Engineer: The target is a response regulator receiver domain-containing protein from the Rhizobium/Agrobacterium group: MENLKPCQKVLIVEDQYLIAMMIEDAVISAGFDVCGMAACRQDAVDLFDETDIALVDVNLRDSKTGPDIGAELAAAGKTVIFMTGNPE

The starting minibinder is: PPLTEEEIEEIVEEAKEIAKERFGIDPEEYEEIVEEAKEIAEEIEKNGTNIIVIPNPKEDPNSPKAIAARALRILYILLILKKKRQ

Computed backbone of the complex, before any changes:
């Protein structure tokens, strides 16, 4: 490897634009790259291979989309951070 | 190798500085979130899980304060993950 460690890429799964932009600012401020923002399942699936870490809002308008996306990414070995109103 | 308390405190101070500079947040209003971040760091060290759960504020998840708290939590967790990788 010519570089010691490549910058990790973060997928943001959030359907509220203002929240997605704030999350992006936090991700970049922490020194990560953002590979994309997805408000729906299809957009997220298209980015799975590029994703190292996913930030997933479980409070999407479609209540099953966030948890389903997160479960698929976790099963693929990706790091998943769920943002939820329930402590779990 | 686990993160030391000094390393965790450095991460906390970095996140507080970013929160003030980028989000206009008074970190003193969010000290409870600092303790949550420390607990999450311990869980990551102990369990090695690839799933992390960040709670949202209970009362109004879309208020400016709740959104700011979420950003602060994300900062803490990402900086912890960054430190553990290098």

Every structure and binding outcome here comes from computation rather than experiment.

The first mutant carries p.Glu39Lys, p.Arg70Leu and p.Arg85Gln. In binder helix 3, Arg70 forms salt bridges with target Glu14 and Asp57 and touches Met83, while Arg85 hydrogen-bonds to target Gln8. Binder Glu39 has no steady contact. What happens to the strength of the complex?

Analyst: It is predicted to rise, making this the baseline. Leu70 rests against target Ile23 and Met83, and Gln85 keeps the hydrogen bond. Nonpolar packing may suit this spot better than salt bridges, though no substitution is isolated.

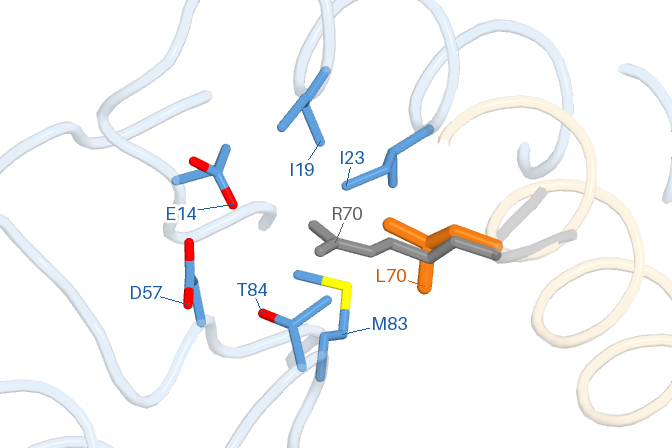
p.Arg70Leu, with the old side chain gray, the new one orange, and target residues including Glu14, Ile23, Asp57 and Met83 blue. Only one of the repeated predictions is pictured each time, with dashes for its possible hydrogen bonds; the description keeps to bonds found in a majority of the models.

Engineer: Give me a call on p.Lys46Leu, p.Leu70Ala and p.Leu72Lys: keep, cut, or indifferent? Of these, only Leu70 steadily touches the target.

Analyst: Cut; predicted binding worsens sharply. None of the new residues makes steady contact. Alanine is probably too short to reach target Ile23 and Met83.

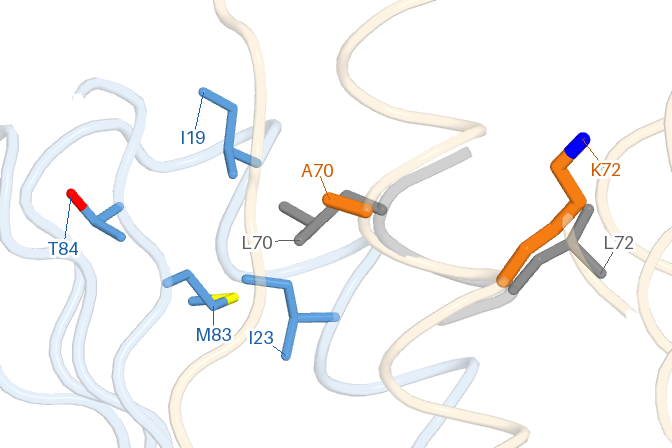
p.Leu70Ala and p.Leu72Lys, with target Ile19, Ile23 and Met83.

Engineer: How do p.Pro61Ala, p.Leu70Arg, p.Leu78Ile and p.Lys82Arg alter the interaction? Pro61 grazes target Ile19, Leu78 nestles among target Val27, Ala30, Phe32 and Ile53, and Lys82 contacts target Ala30 and Phe32.

Analyst: The modelled interaction is greatly diminished, with no reliable placement of the binder. Restoring charge at 70 and reshaping 78 could both spoil nonpolar packing.

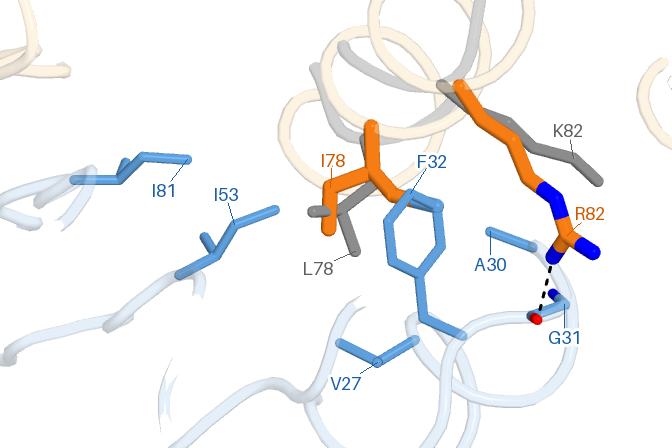
p.Leu78Ile and p.Lys82Arg, with target Val27, Ala30 and Phe32.

Engineer: Would p.Val53Ala with p.Leu78Pro mature affinity? Val53, on the binder's strand, touches target Phe82, and Leu78 fills that nonpolar patch.

Analyst: No, predicted affinity erodes severely. Ala53 only brushes target Thr84, and Pro78 retains just target Ala30. Proline likely both underfills the patch and distorts helix 3.

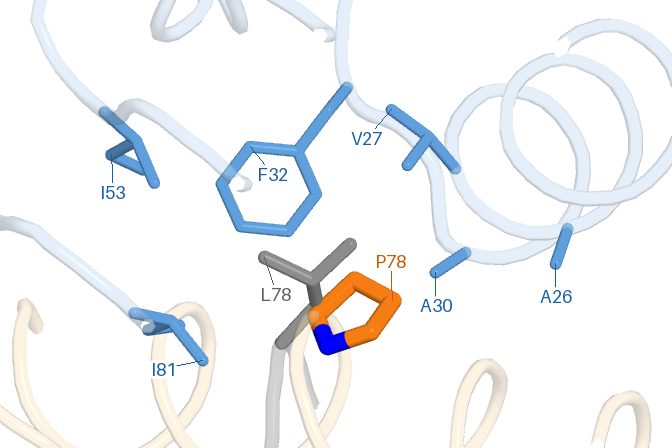
p.Leu78Pro, with target Val27, Ala30, Phe32 and Ile53.

Engineer: What do p.Phe23Gln, p.Asn50Thr, p.Ile52Met and p.Ala71Leu do to the complex? Phe23, in helix 1, covers target Met22, Asp25 and Ala26, and Ala71 meets that same methionine. Asn50 and Ile52 pair with the target's strand, Ile52 also touching its Ile81.

Analyst: They are predicted to weaken it. Backbone pairing survives and Leu71 still meets target Met22, but Gln23 loses its contacts and Met52 leaves target Ile81. Lost nonpolar packing is a plausible cause.

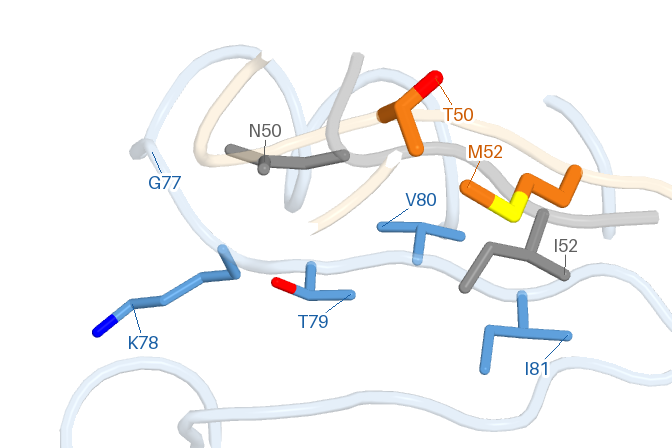
p.Ile52Met and p.Asn50Thr, with target Lys78, Val80 and Ile81.

Engineer: Keep or cut p.Glu42Lys with p.Leu79Arg? Glu42, in helix 2, has no steady contact, and Leu79 leans on target Ala30.

Analyst: Keep; predicted binding improves, and this becomes the baseline. Arg79 still touches target Ala30 and hydrogen-bonds to its backbone, while binder Lys82 shifts its bond to target Gly31. Arginine may suit the exposed carbonyls where the target helix ends.

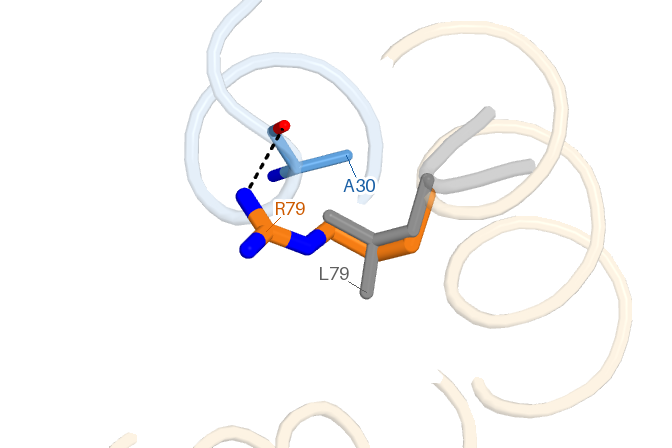
p.Leu79Arg, with target Ala30.

Engineer: State how p.Glu45Asn, p.Val53Ile, p.Pro61Glu and p.Ile74Val alter the interaction. Glu45 has no steady contact, Val53 and Pro61 only skim the target, and Ile74 sits against target Ile23, Ala26 and Leu55.

Analyst: The predicted interaction is enhanced, so all four join the baseline. Binder Ile53 meets target Pro87, Glu61 hydrogen-bonds to target Gln16, and Val74 keeps target Ala26 and Leu55. The added contacts may help, but the credit cannot be divided.

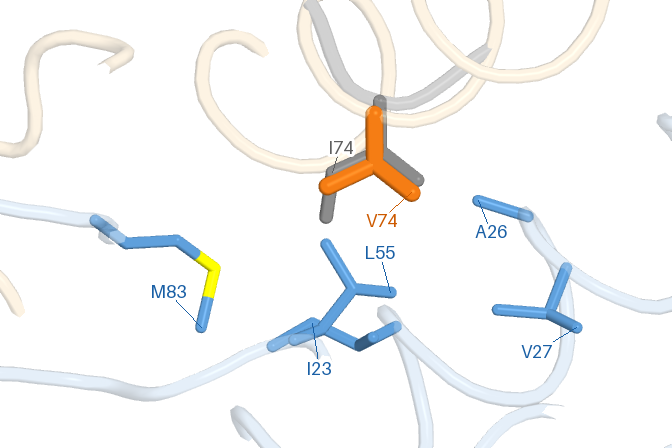
p.Ile74Val, with target Ile23, Ala26 and Leu55.

Engineer: Are p.Ile52Trp, p.Pro55Tyr, p.Asn56Tyr and p.Asn62Ile affinity-maturing? Ile52 pairs with the target strand, and Pro55 grazes its Thr84. In the following loop, Asn56 hydrogen-bonds to target Asp57, Asn59, Thr84 and Gly85, and Asn62 to target Gln16.

Analyst: No, computed affinity falls steeply. Trp52 keeps the pairing and Tyr55 gains packing, but Tyr56 bonds only to target Thr84, and the bonds to target Gln16 vanish. Added bulk seems a poor trade for this polar network.

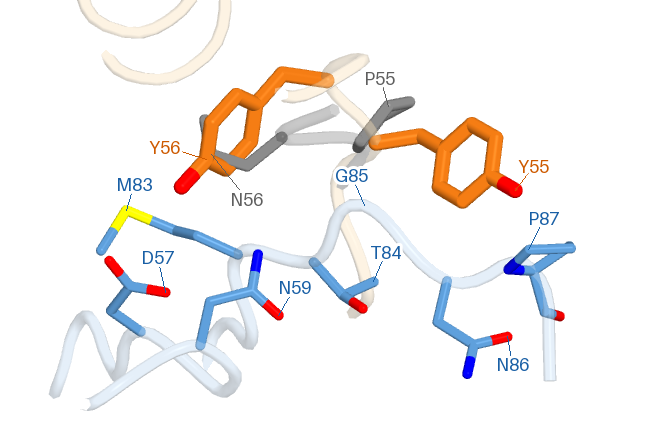
p.Asn56Tyr and p.Pro55Tyr, with target Asp57, Asn59, Thr84 and Pro87.

Engineer: What do p.Lys38Arg and p.Glu43Lys do to the complex's strength? Both sites lie in helix 2, without steady target contact.

Analyst: Nothing notable is predicted, and the baseline stays. The new side chains also stay off the target, which probably explains it.

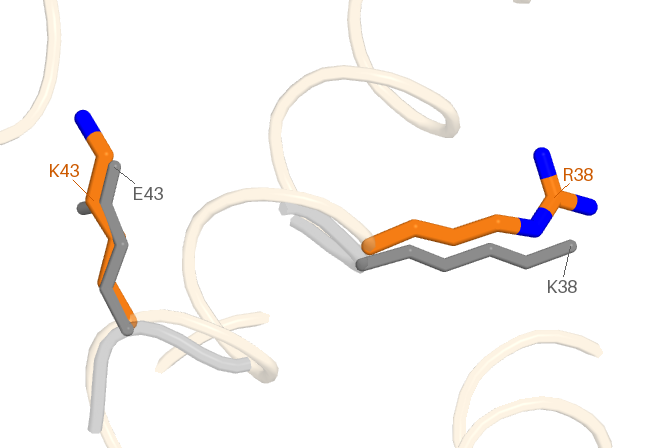
p.Lys38Arg and p.Glu43Lys, with no target residue close enough to draw.

Engineer: Your call on p.Leu72Val, p.Arg73Tyr and p.Tyr76Phe? These helix 3 residues also lack steady target contact.

Analyst: Cut; predicted binding worsens. The replacements make no steady contact either, so direct contacts don't explain it. Elsewhere, binder Asn56 loses its bond to target Gly85, which hints at an indirect effect.

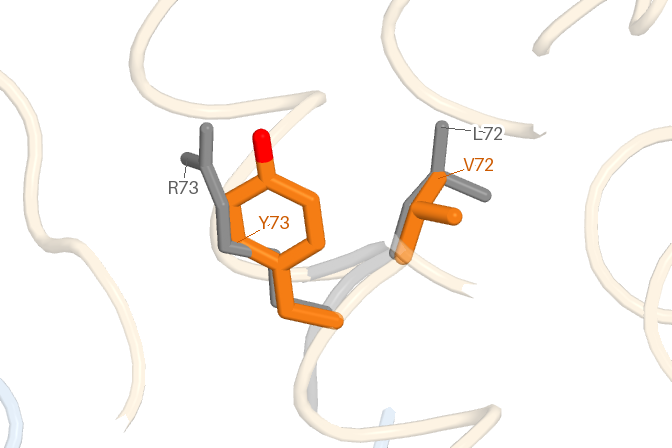
p.Leu72Val and p.Arg73Tyr, with no target residue near enough to show.

Engineer: How do p.Arg22Asp, p.Asn50Leu, p.Pro55Ser and p.Arg79Ile change the interaction? Arg22 touches target Ser29, and Pro55 skims target Thr84. The other two side chains bond to the target backbone, Asn50 at Ala74 and Lys78, and Arg79 at Ala30.

Analyst: It is predicted to diminish. Asp22 gains a hydrogen bond to target Ser29 and Leu50 keeps its strand pairing, but the side chains of Leu50 and Ile79 cannot donate hydrogen bonds, which may account for the loss.

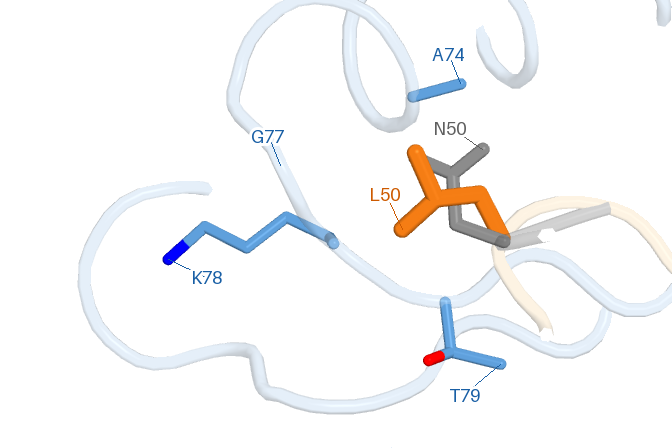
p.Asn50Leu, with target Ala74, Gly77 and Lys78.

Engineer: Would p.Ile51Phe, p.Pro55Thr, p.Glu61Ile and p.Leu81Gln count as affinity-maturing? Ile51 lies against target Ala74 and Phe82, Glu61 bonds to target Gln16, and binder Pro55 and Leu81 make glancing contact.

Analyst: No, expected affinity drops greatly. Phe51 keeps the same partners, but Ile61 loses the hydrogen bond, and binder Ile54 and Asn56 come off target Met83. The strand and loop may sit less snugly.

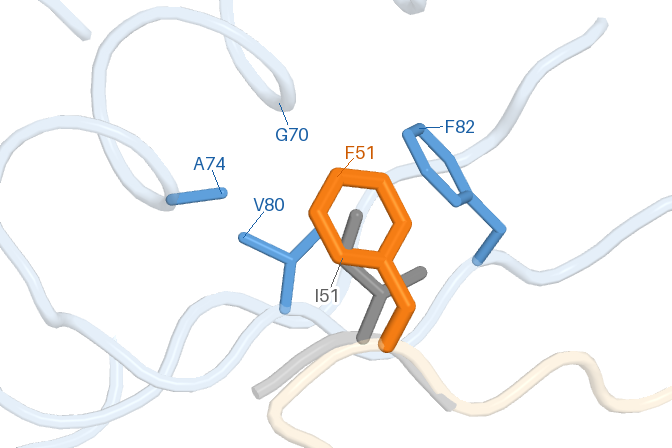
p.Ile51Phe, with target Ala74, Val80 and Phe82.

Engineer: What do p.Ile18Val, p.Pro55Ala, p.Leu78Asn and p.Lys82Pro do to the complex? Ile18 touches target Ser29, Pro55 brushes target Thr84, Leu78 occupies the nonpolar patch, and Lys82 contacts target Gly31 and Phe32.

Analyst: They weaken it drastically in the prediction, and no trustworthy bound arrangement emerges. A polar residue in that patch and a proline within helix 3 are both likely liabilities.

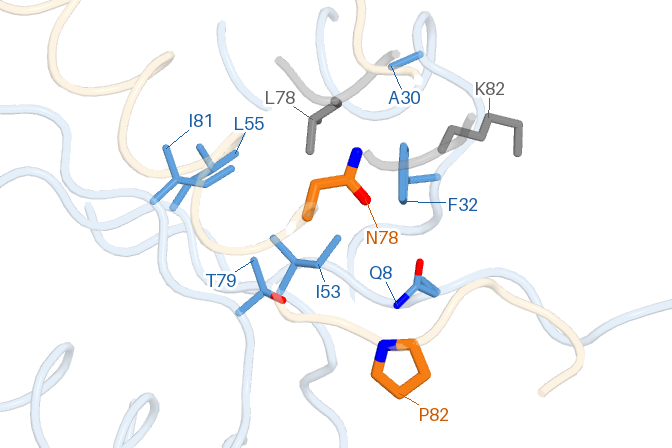
p.Leu78Asn and p.Lys82Pro laid onto the baseline's pose, with target Ala30, Phe32 and Ile53.

Engineer: Keep or cut p.Lys58Asn, p.Ala71Gly, p.Leu78Glu and p.Lys82Leu? Lys58 touches target Asn59, Ala71 meets target Met22, and the other two sit as just described.

Analyst: Cut; predicted binding is far worse, and the docking is too uncertain to read contacts. Burying glutamate at 78 is probably costly, and glycine may loosen the helix.

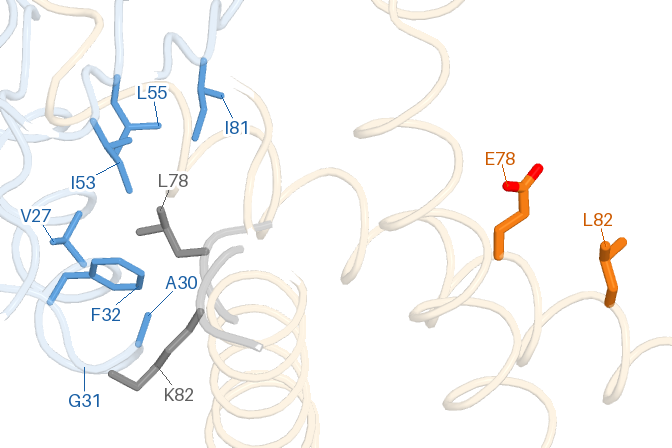
p.Leu78Glu and p.Lys82Leu laid onto the baseline's pose, with target Val27, Gly31 and Phe32.

Engineer: State how p.Arg22Ile, p.Phe23Tyr, p.Arg79Lys and p.Lys82Gly affect the interaction. Arg22 touches target Ser29, Phe23 covers target Met22 and Ala26, and Arg79 and Lys82 bond to the target backbone.

Analyst: The modelled interaction is diminished. Tyr23 adds a hydrogen bond to the backbone of target Ala26, but Lys79 and Gly82 give up the bonds to target Ala30 and Gly31, which may outweigh it.

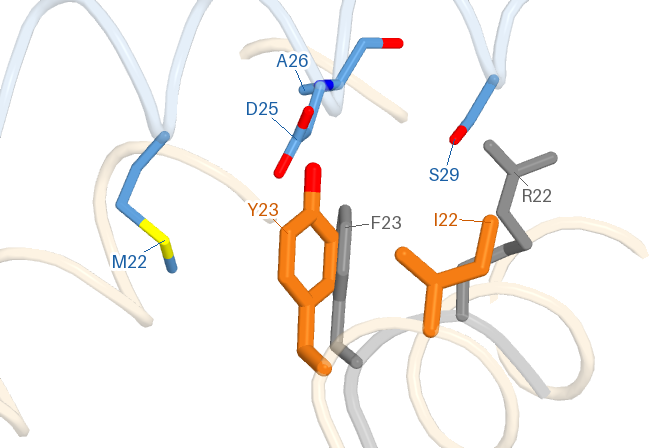
p.Phe23Tyr and p.Arg22Ile, with target Met22, Asp25, Ala26 and Ser29.

Engineer: Do p.Phe23Leu, p.Ile53Val, p.Ile54Val and p.Arg79Phe mature affinity? Binder Ile53 touches target Pro87, and Ile54 rests on target Ile81 and Met83. Phe23 and Arg79 sit as before.

Analyst: No, predicted affinity stays about flat, and the baseline stands. Val54 loses target Met83 and Phe79 lacks the hydrogen bond, yet all four still touch the target and strand pairing holds. That may be enough to compensate.

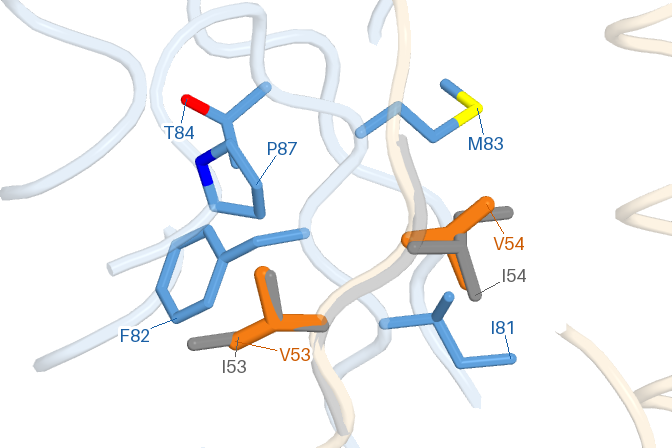
p.Ile54Val and p.Ile53Val, with target Ile81, Met83 and Pro87.

Engineer: Which design comes out best?

Analyst: The one combining the first, sixth and seventh mutants, predicted to bind far better than the start, with a confidently modelled interface: PPLTEEEIEEIVEEAKEIAKERFGIDPEEYEEIVEEAKKIAKEINKNGTNIIIIPNPKEDENSPKAIAALALRVLYILRILKKKQQ

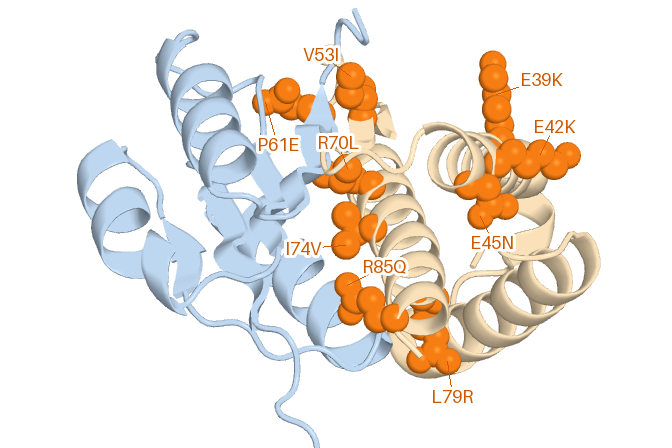
The final complex, with the target pale blue, the binder pale orange, and side chains that differ from the start as orange spheres.

Engineer: What does this target want from a binder?

Analyst: The predictions favor a binder strand whose backbone, from Asn50 to Asn56, pairs with target Val80, Phe82 and Thr84, with branched nonpolar side chains at 51 to 54. Beside it, they favor a nonpolar helix face, with Leu70 on target Ile23 and Met83, Val74 on target Ala26 and Leu55, and Leu78 among target Val27, Ala30, Phe32 and Ile53. A nonpolar residue at binder 23 helps cover the target helix.

Around that core they favor hydrogen-bonding side chains: binder Asn50, Asn56, Glu61, Asn62, Lys82 and Arg79, though phenylalanine at 79 is tolerated in one combination. They disfavor alanine or arginine at 70, proline in helix 3, and hydrophobic replacements for the polar loop contacts. Every mutant replacing Leu78 is predicted to bind far worse. Because the substitutions all come in groups, each single-position preference remains an inference.